# An antibody Fv against a Rouxiella aceris monooxygenase

The target is an antibiotic biosynthesis monooxygenase from Rouxiella aceris, or possibly one domain of it.

Target sequence: MEVRIVAPLTVKPEFVEEVTQTLLTIVAASREELGCLQYDLHREIGSSNSFIFYERWRSEEAVAQHEDTEHFKHFVSQLEGKLEKIEIKKMKVLA

The site has a largely acidic helical stretch (E60, E61, A64, Q65, E67, D68), a hydrophobic patch (F72, F75, V76, L79, L83) bordered by E80, and a strand running from I86 to K90.

Starting antibody Fv: VH: EVQLVESGGGLVKPGGSLKLSCAASGFLLIWFDMSWVRQTPEKRLEWVATIDSNGIYKSYPDSVKGRFTISRDNAKNTLYLQMSSLRSEDTAMYYCARGPSFFRYWGQGTLVTVSS VL: DIEMTQSHKFMSTSVGDRVSITCKASQDIDTHLAWYQQKPGQSPKLLLYSVTLRHTGVPDRFTGSGSGTDFTFTISSVNAEDLAVYYCQQYHEKPYTFGGGTKVEIK

Backbone model:
Amino acid sequence: MEVRIVAPLTVKPEFVEEVTQTLLTIVAASREELGCLQYDLHREIGSSNSFIFYERWRSEEAVAQHEDTEHFKHFVSQLEGKLEKIEIKKMKVLA
Amino acid sequence: EVQLVESGGGLVKPGGSLKLSCAASGFLLIWFDMSWVRQTPEKRLEWVATIDSNGIYKSYPDSVKGRFTISRDNAKNTLYLQMSSLRSEDTAMYYCARGPSFFRYWGQGTLVTVSS
Amino acid sequence: DIEMTQSHKFMSTSVGDRVSITCKASQDIDTHLAWYQQKPGQSPKLLLYSVTLRHTGVPDRFTGSGSGTDFTFTISSVNAEDLAVYYCQQYHEKPYTFGGGTKVEIK
């Protein structure tokens, strides 16, 4: 059962440049996972520090495997203390 | 290293209340859905509650719905279970676990005994 | 609710032997099944999920099979440290439910 994720995040202004590099790195690594169908990073139009991940995963298990990768663990550790806000919205397709 | 440490268990009379805590270390709680699972004296495992990473969506089995409330404080990296209207059948070891539906990491548990 | 049944509460085996533990679901759960190991005095530990997938660090001797309602957990060559209770768990629908457990004893 495919799982889709929308994850908006707001970065503290003083960390935007370094966090952007961290976000781009996780995109590249995540796209190499067998369970990853799509992994896109967006910047909200009109903002310098608001970003949105859009992700498609083959299954709930694929998401759990992603969370155990070294690149995900590194990503999370690199963001500690640098975000104003993050949400992780897991979705199923209706239409 | 992922660690989950539960606390707040103890002896309580029927009808009483307890609040359990689970301190997470080695990872940031905000990234994960979290659950409580209990093990009865007969060694049966029972799912008790699940909360999403944002603290918005919560779910419970009918056996505890309306009596237990799962919550989280992501800034303190801590998960909670508020238990009220406790019954003898709530006697169990309560585990904090990472996962919404199956549980990759478990704490060591905190014992709750409900007896007269 | 989906009932999970492990028909054997105890299984006795010897080091080096193959042991298989069964788990039956009261309705079709697809592949949404996990297996846990609980050693004496410890909390449960995830071994397998999605029937066949090993959690990080789980040795190759632990395998799973089955589909629908009938599932099997196998230890291909039992080690002394495999003395534990093994639980199956469905995560197909809420409430998530566990089997009653099967204790593997080493002769």

Binder residues carry H: for the heavy chain or L: for the light chain, and target residues have no prefix. Numbering is sequential along each chain and follows no antibody scheme. All structures and binding outcomes here are computed predictions, with no measurements behind them. Each design is built on, and compared with, the best so far, called the working design.

## CDR-L2 and the CDR-H1 contacts

The first mutation, L:T52S, trims a CDR-L2 threonine that has no lasting contact with the target. Compared with the starting Fv, it produces about the same predicted binding and is not kept. Serine finds no partner either, so the lost methyl group probably matters little.

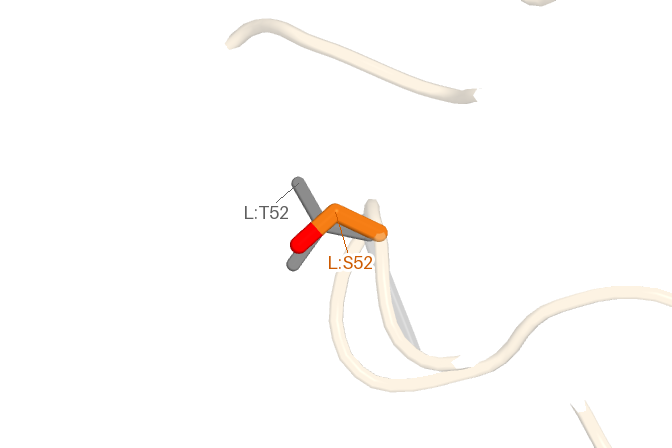
L:T52S is shown with the old side chain gray and the new one orange; target residues, blue in other close-ups, are too distant to appear. Dashes in these pictures mark polar contacts in a single prediction; the text counts only contacts that most of the models share.

H:I30Y puts a large aromatic ring in place of a CDR-H1 isoleucine that rests against I86. Following this mutation, predicted binding is greatly reduced, and isoleucine stays. The complex cannot be modelled reliably, so the idea that tyrosine is too bulky here is only an inference.

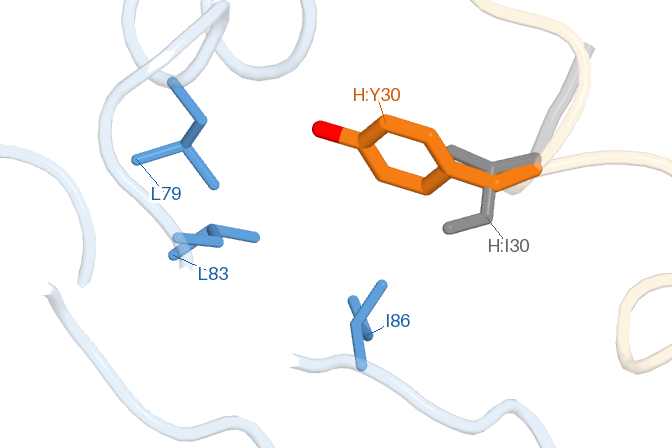
H:I30Y is shown with target residues L79, L83 and I86.

H:L28I/H:F32L/H:S101D alters a leucine lying against E80, a phenylalanine touching E67 and F72, and a CDR-H3 serine hydrogen-bonded to E60. The combination sharply weakens predicted affinity and is dropped. No dependable binding geometry emerges. Aspartate may repel E60 and leucine may cover F72 less well, but the effects cannot be separated.

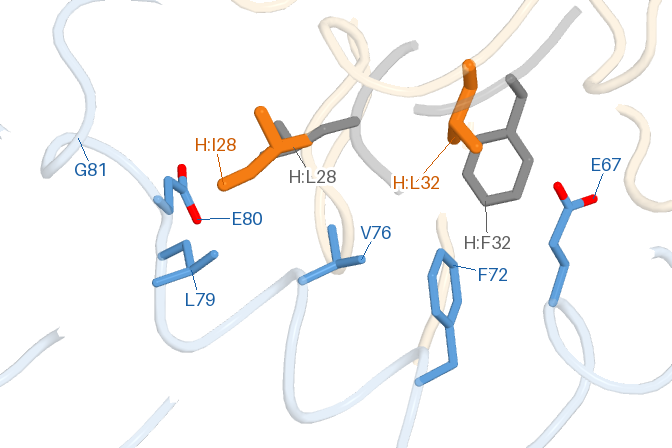
H:L28I/H:F32L is shown with target residues including E67, F72 and E80.

## The acidic helix

H:F102M replaces the CDR-H3 ring that sits against E61 and A64. As modelled, it appears to impair binding severely, so phenylalanine remains. The variant's placement is uncertain, but flexible methionine may be a poor substitute for a flat, rigid surface laid on the helix.

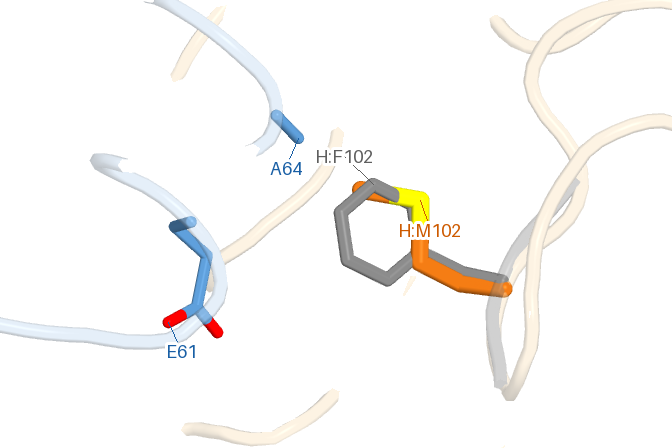
H:F102M is overlaid on the earlier design's pose, beside E61 and A64.

L:Y49R changes a framework tyrosine that lies against E61 and Q65 and hydrogen-bonds to Q65. Against the working design, it produces far looser predicted binding and is discarded. There is no trustworthy pose to inspect. Although arginine could in principle pair with E61, the ring's fit probably matters more than an opposite charge.

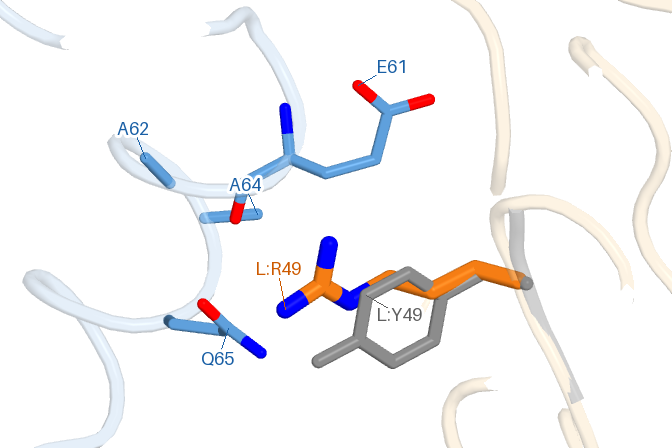
L:Y49R is overlaid on the earlier design's pose, near E61, A62, A64 and Q65.

H:R98N exchanges a CDR-H3 arginine, salt-bridged to D68, for a short neutral amide. With this mutation, predicted binding is enhanced, and the variant becomes the working design. The asparagine makes no persistent target contact, so contacts alone do not explain the gain. H:R104 also pairs with D68, and one possibility is that two arginines crowd each other there.

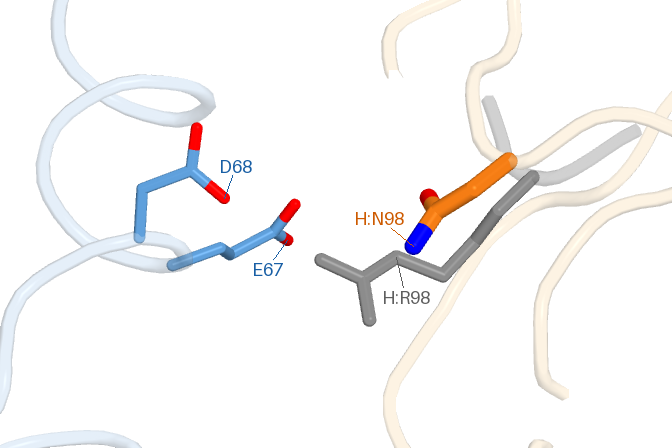
H:R98N is shown with target residues E67 and D68.

## The hydrophobic patch, D68 and the strand

In H:W31I/H:S53L/L:T56K, the CDR-H1 tryptophan being replaced nestles among F72, F75, V76, L79, I86 and I88, while the serine only grazes I88 and the threonine D68. This set greatly weakens expected affinity and is not kept. The model cannot place the binder with confidence. Losing the broad indole ring from the hydrophobic patch is a plausible cause, though it is never tested alone.

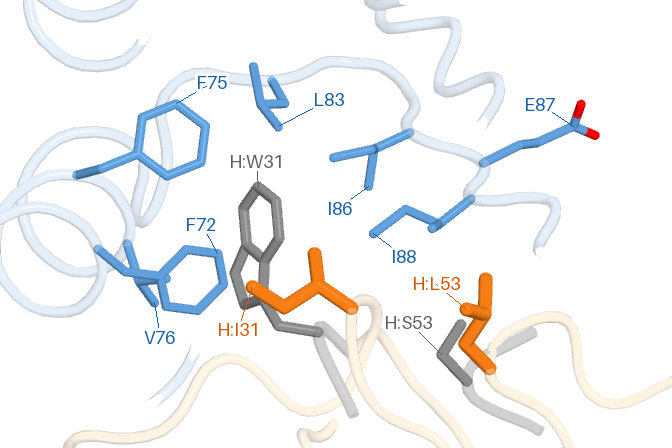
H:W31I/H:S53L is shown with target residues including F72, F75, V76 and I88.

H:R104K keeps the positive charge of a CDR-H3 residue that touches A64 and forms salt bridges with E67 and D68. In the model it appears to leave binding essentially unaffected, and the working design retains arginine. Lysine preserves those salt bridges and hydrogen-bonds to the A64 backbone, which suggests that either cation serves in this background.

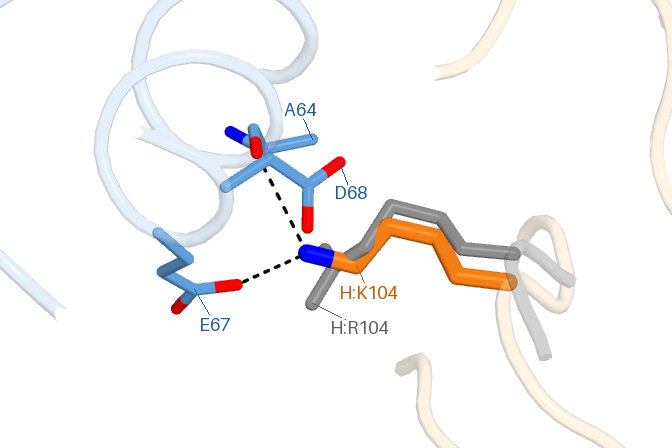
H:R104K is shown with A64, E67 and D68.

H:D33Y removes the CDR-H1 carboxylate that pairs with K90. Relative to the working design, it gives much looser computed binding and is set aside. Tyrosine leans on K90 and hydrogen-bonds to its backbone, while L:Y49 loses its hydrogen bond to Q65. The new contacts apparently cannot make up for the salt bridge.

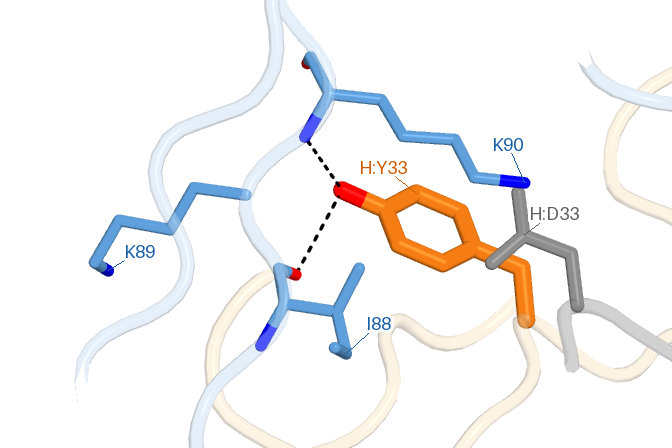
H:D33Y is shown with I88, K89 and K90.

H:N54L/H:R104I/L:S50V makes three polar positions hydrophobic. The CDR-H2 asparagine touches E87 and hydrogen-bonds to the I88 backbone, the arginine pairs with E67 and D68, and the CDR-L2 serine touches E61. After these mutations, modelled binding is strongly reduced, and none is kept.

Leucine lies against E87 and K89 without the backbone bond, isoleucine just brushes A64, and valine still meets E61. New hydrogen bonds run from H:S53 to the I88 backbone and from L:H55 and L:T56 to D68. They probably fail to offset the lost polar contacts, although no single mutation can be blamed.

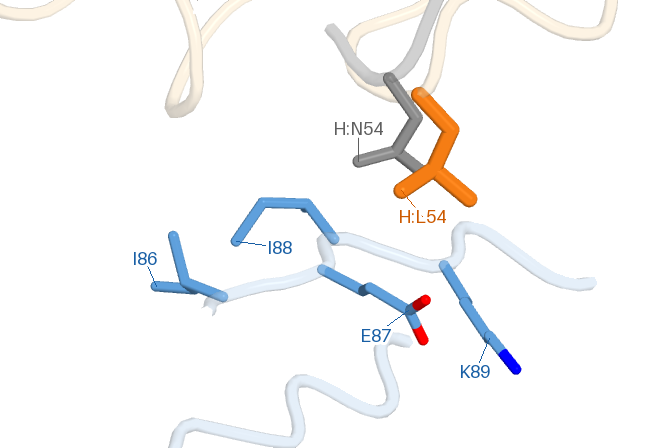
H:N54L is shown with I86, E87, I88 and K89.

## The charged residues of helix and strand

L:S50Q lengthens the polar side chain that touches E61. It improves predicted affinity and joins the working design. Glutamine has the same partner as serine, so the contacts offer no clear explanation; its longer reach may let it fit the glutamate more closely.

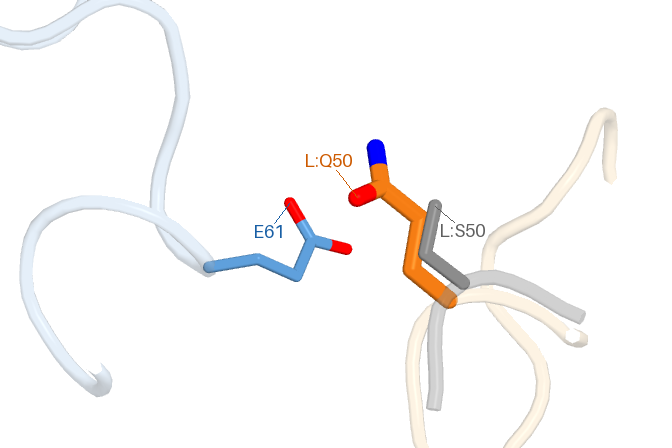
L:S50Q is shown beside target residue E61.

H:I56D/H:N98R/H:R104K changes a CDR-H2 isoleucine and the CDR-H3 asparagine, neither in regular contact with the target, along with the arginine that meets A64, E67 and D68. Modelled together, these appear to enhance binding, and all are carried forward.

H:D56 forms a salt bridge with K89. H:K104 rests on A64, hydrogen-bonds to its backbone and pairs with D68, which the restored H:R98 only skims. Meanwhile H:L28 loses contact with V76, and the hydrogen bonds from H:Y105 to D68 and L:Y49 to Q65 disappear. The new charge pair may help, and lysine may ease crowding near H:R98, but the credit belongs to the set.

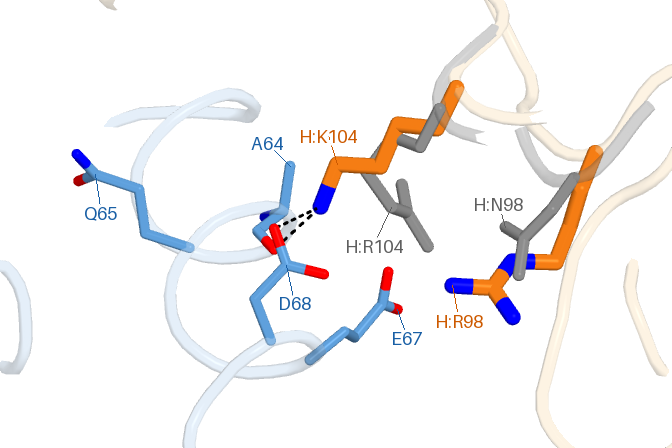
H:N98R/H:R104K is shown with A64, Q65, E67 and D68.

## The helix from E60 to D68

H:K104R/L:Q50S/L:T52S reverts the lysine at A64 and D68 and the glutamine at E61, and trims the threonine that has no steady partner. Compared with the working design, it produces far looser predicted binding and is dropped. Arginine still pairs with D68 but lacks the A64 backbone bond. L:S50 touches E61, L:S52 stays free, and L:Y91 loses contact with E60. Undoing L:S50Q probably contributes, and arginine may suit H:104 less well now that H:R98 is back.

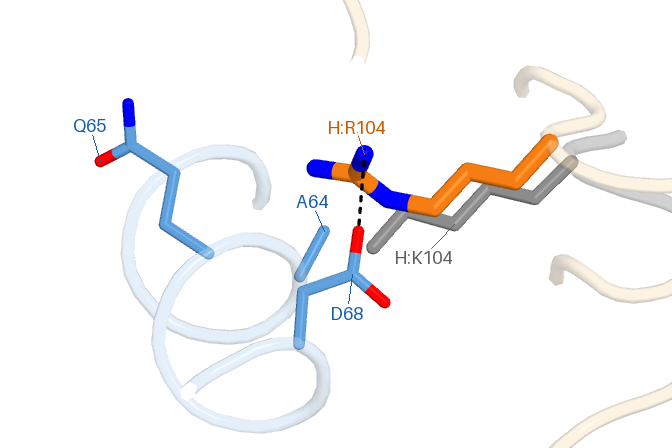
H:K104R is shown with A64, Q65 and D68.

L:Y49R comes up again, now in a background where the tyrosine lies against E61 and Q65 without a hydrogen bond. Following the mutation, predicted binding is greatly reduced, and tyrosine stays. Once more no reliable pose is found. The repeat suggests that the ring's packing matters even without the bond to Q65.

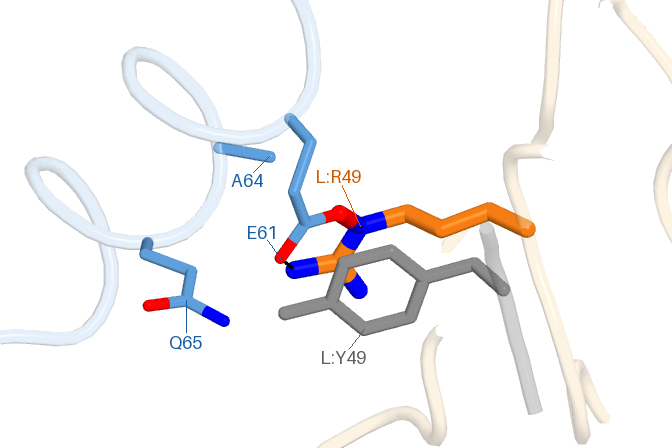
L:Y49R is shown with E61, A64 and Q65.

H:Y57D/H:K104R/L:Q50S replaces a CDR-H2 tyrosine that has no stable target contact, and again reverts the lysine at A64 and D68 and the glutamine at E61. It weakens predicted affinity and is not adopted. The aspartate finds no partner, arginine meets A64 and D68 without the backbone bond, and serine touches E61. L:Y49 regains its hydrogen bond to Q65. The reversions are the likely cost, though it is unclear why the loss is smaller than when they accompany L:T52S.

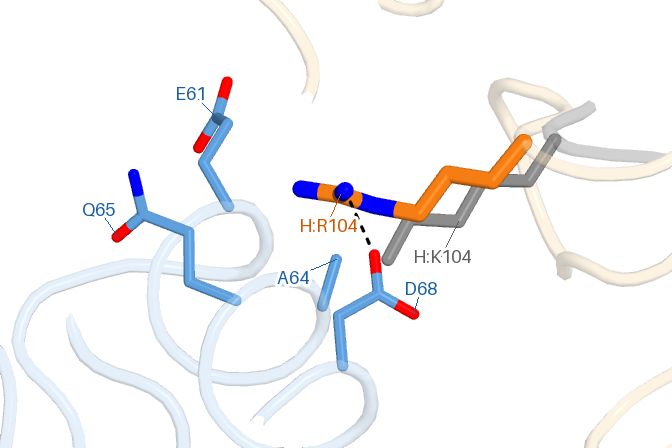
H:K104R is shown with E61, A64, Q65 and D68.

H:S101E substitutes an acid for the serine that hydrogen-bonds to E60. As modelled, it appears to impair binding, so serine is retained. Both the new glutamate and H:D33 end up close to E60, and L:Y91 loses its contact with that residue. Repulsion between carboxylates is the likely reason, consistent with the earlier design containing H:S101D.

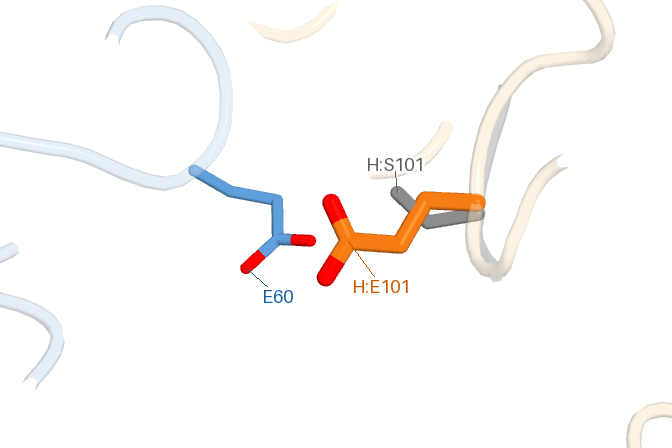
H:S101E is shown beside target residue E60.

H:K104Y puts a neutral aromatic in place of the lysine that bonds to the A64 backbone and pairs with D68. Against the working design, it produces much looser predicted binding and is discarded. Tyrosine sits on A64 and hydrogen-bonds to E67. Elsewhere H:F102 reaches E60, and the hydrogen bonds from H:Y105 to D68 and L:Y49 to Q65 return. These additions seem to be worth less than a positive charge beside D68.

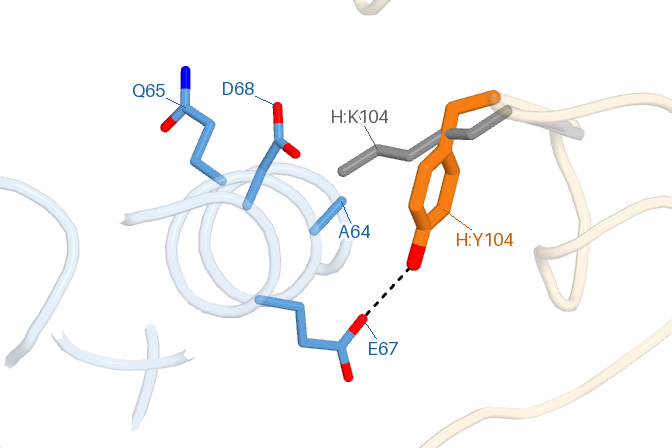
H:K104Y is shown with A64, Q65, E67 and D68.

## The whole interface

The best design overall is the one produced by H:I56D/H:N98R/H:R104K. Because H:98 is arginine again, it differs from the start by H:I56D/H:R104K/L:S50Q. It is predicted to bind far better than the starting Fv, and its interface is modelled with confidence.

Final sequence: VH: EVQLVESGGGLVKPGGSLKLSCAASGFLLIWFDMSWVRQTPEKRLEWVATIDSNGDYKSYPDSVKGRFTISRDNAKNTLYLQMSSLRSEDTAMYYCARGPSFFKYWGQGTLVTVSS VL: DIEMTQSHKFMSTSVGDRVSITCKASQDIDTHLAWYQQKPGQSPKLLLYQVTLRHTGVPDRFTGSGSGTDFTFTISSVNAEDLAVYYCQQYHEKPYTFGGGTKVEIK

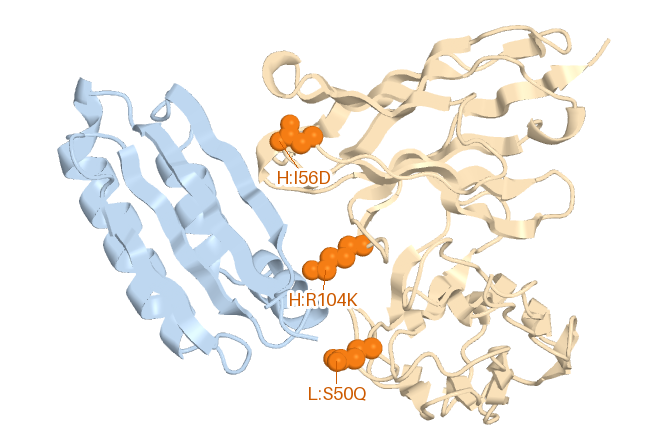
The final complex is shown with the target pale blue, the binder pale orange and the side chains that differ from the start as orange spheres.

Along the acidic helix, the predictions favor aromatic rings at H:F102 and L:Y49, a small neutral hydrogen-bonding residue at H:S101, and glutamine at L:50, which meets E61 alongside L:Y91. They also favor a cation at H:104 facing D68, probably lysine when H:98 is arginine.

On the hydrophobic patch and strand, they favor aliphatic H:I30 against I86 and acidic H:D33 opposite K90. Evidence from combined mutations also supports the rings of H:W31 and H:F32 on the patch, the H:N54 amide at the I88 backbone, and acidic H:D56 opposite K89.

The predictions argue against placing acids near E60, trading interface rings for flexible or smaller side chains, and putting tyrosine at H:30. They also argue against giving up the salt bridges at H:33 or H:104, even when new hydrogen bonds appear in exchange.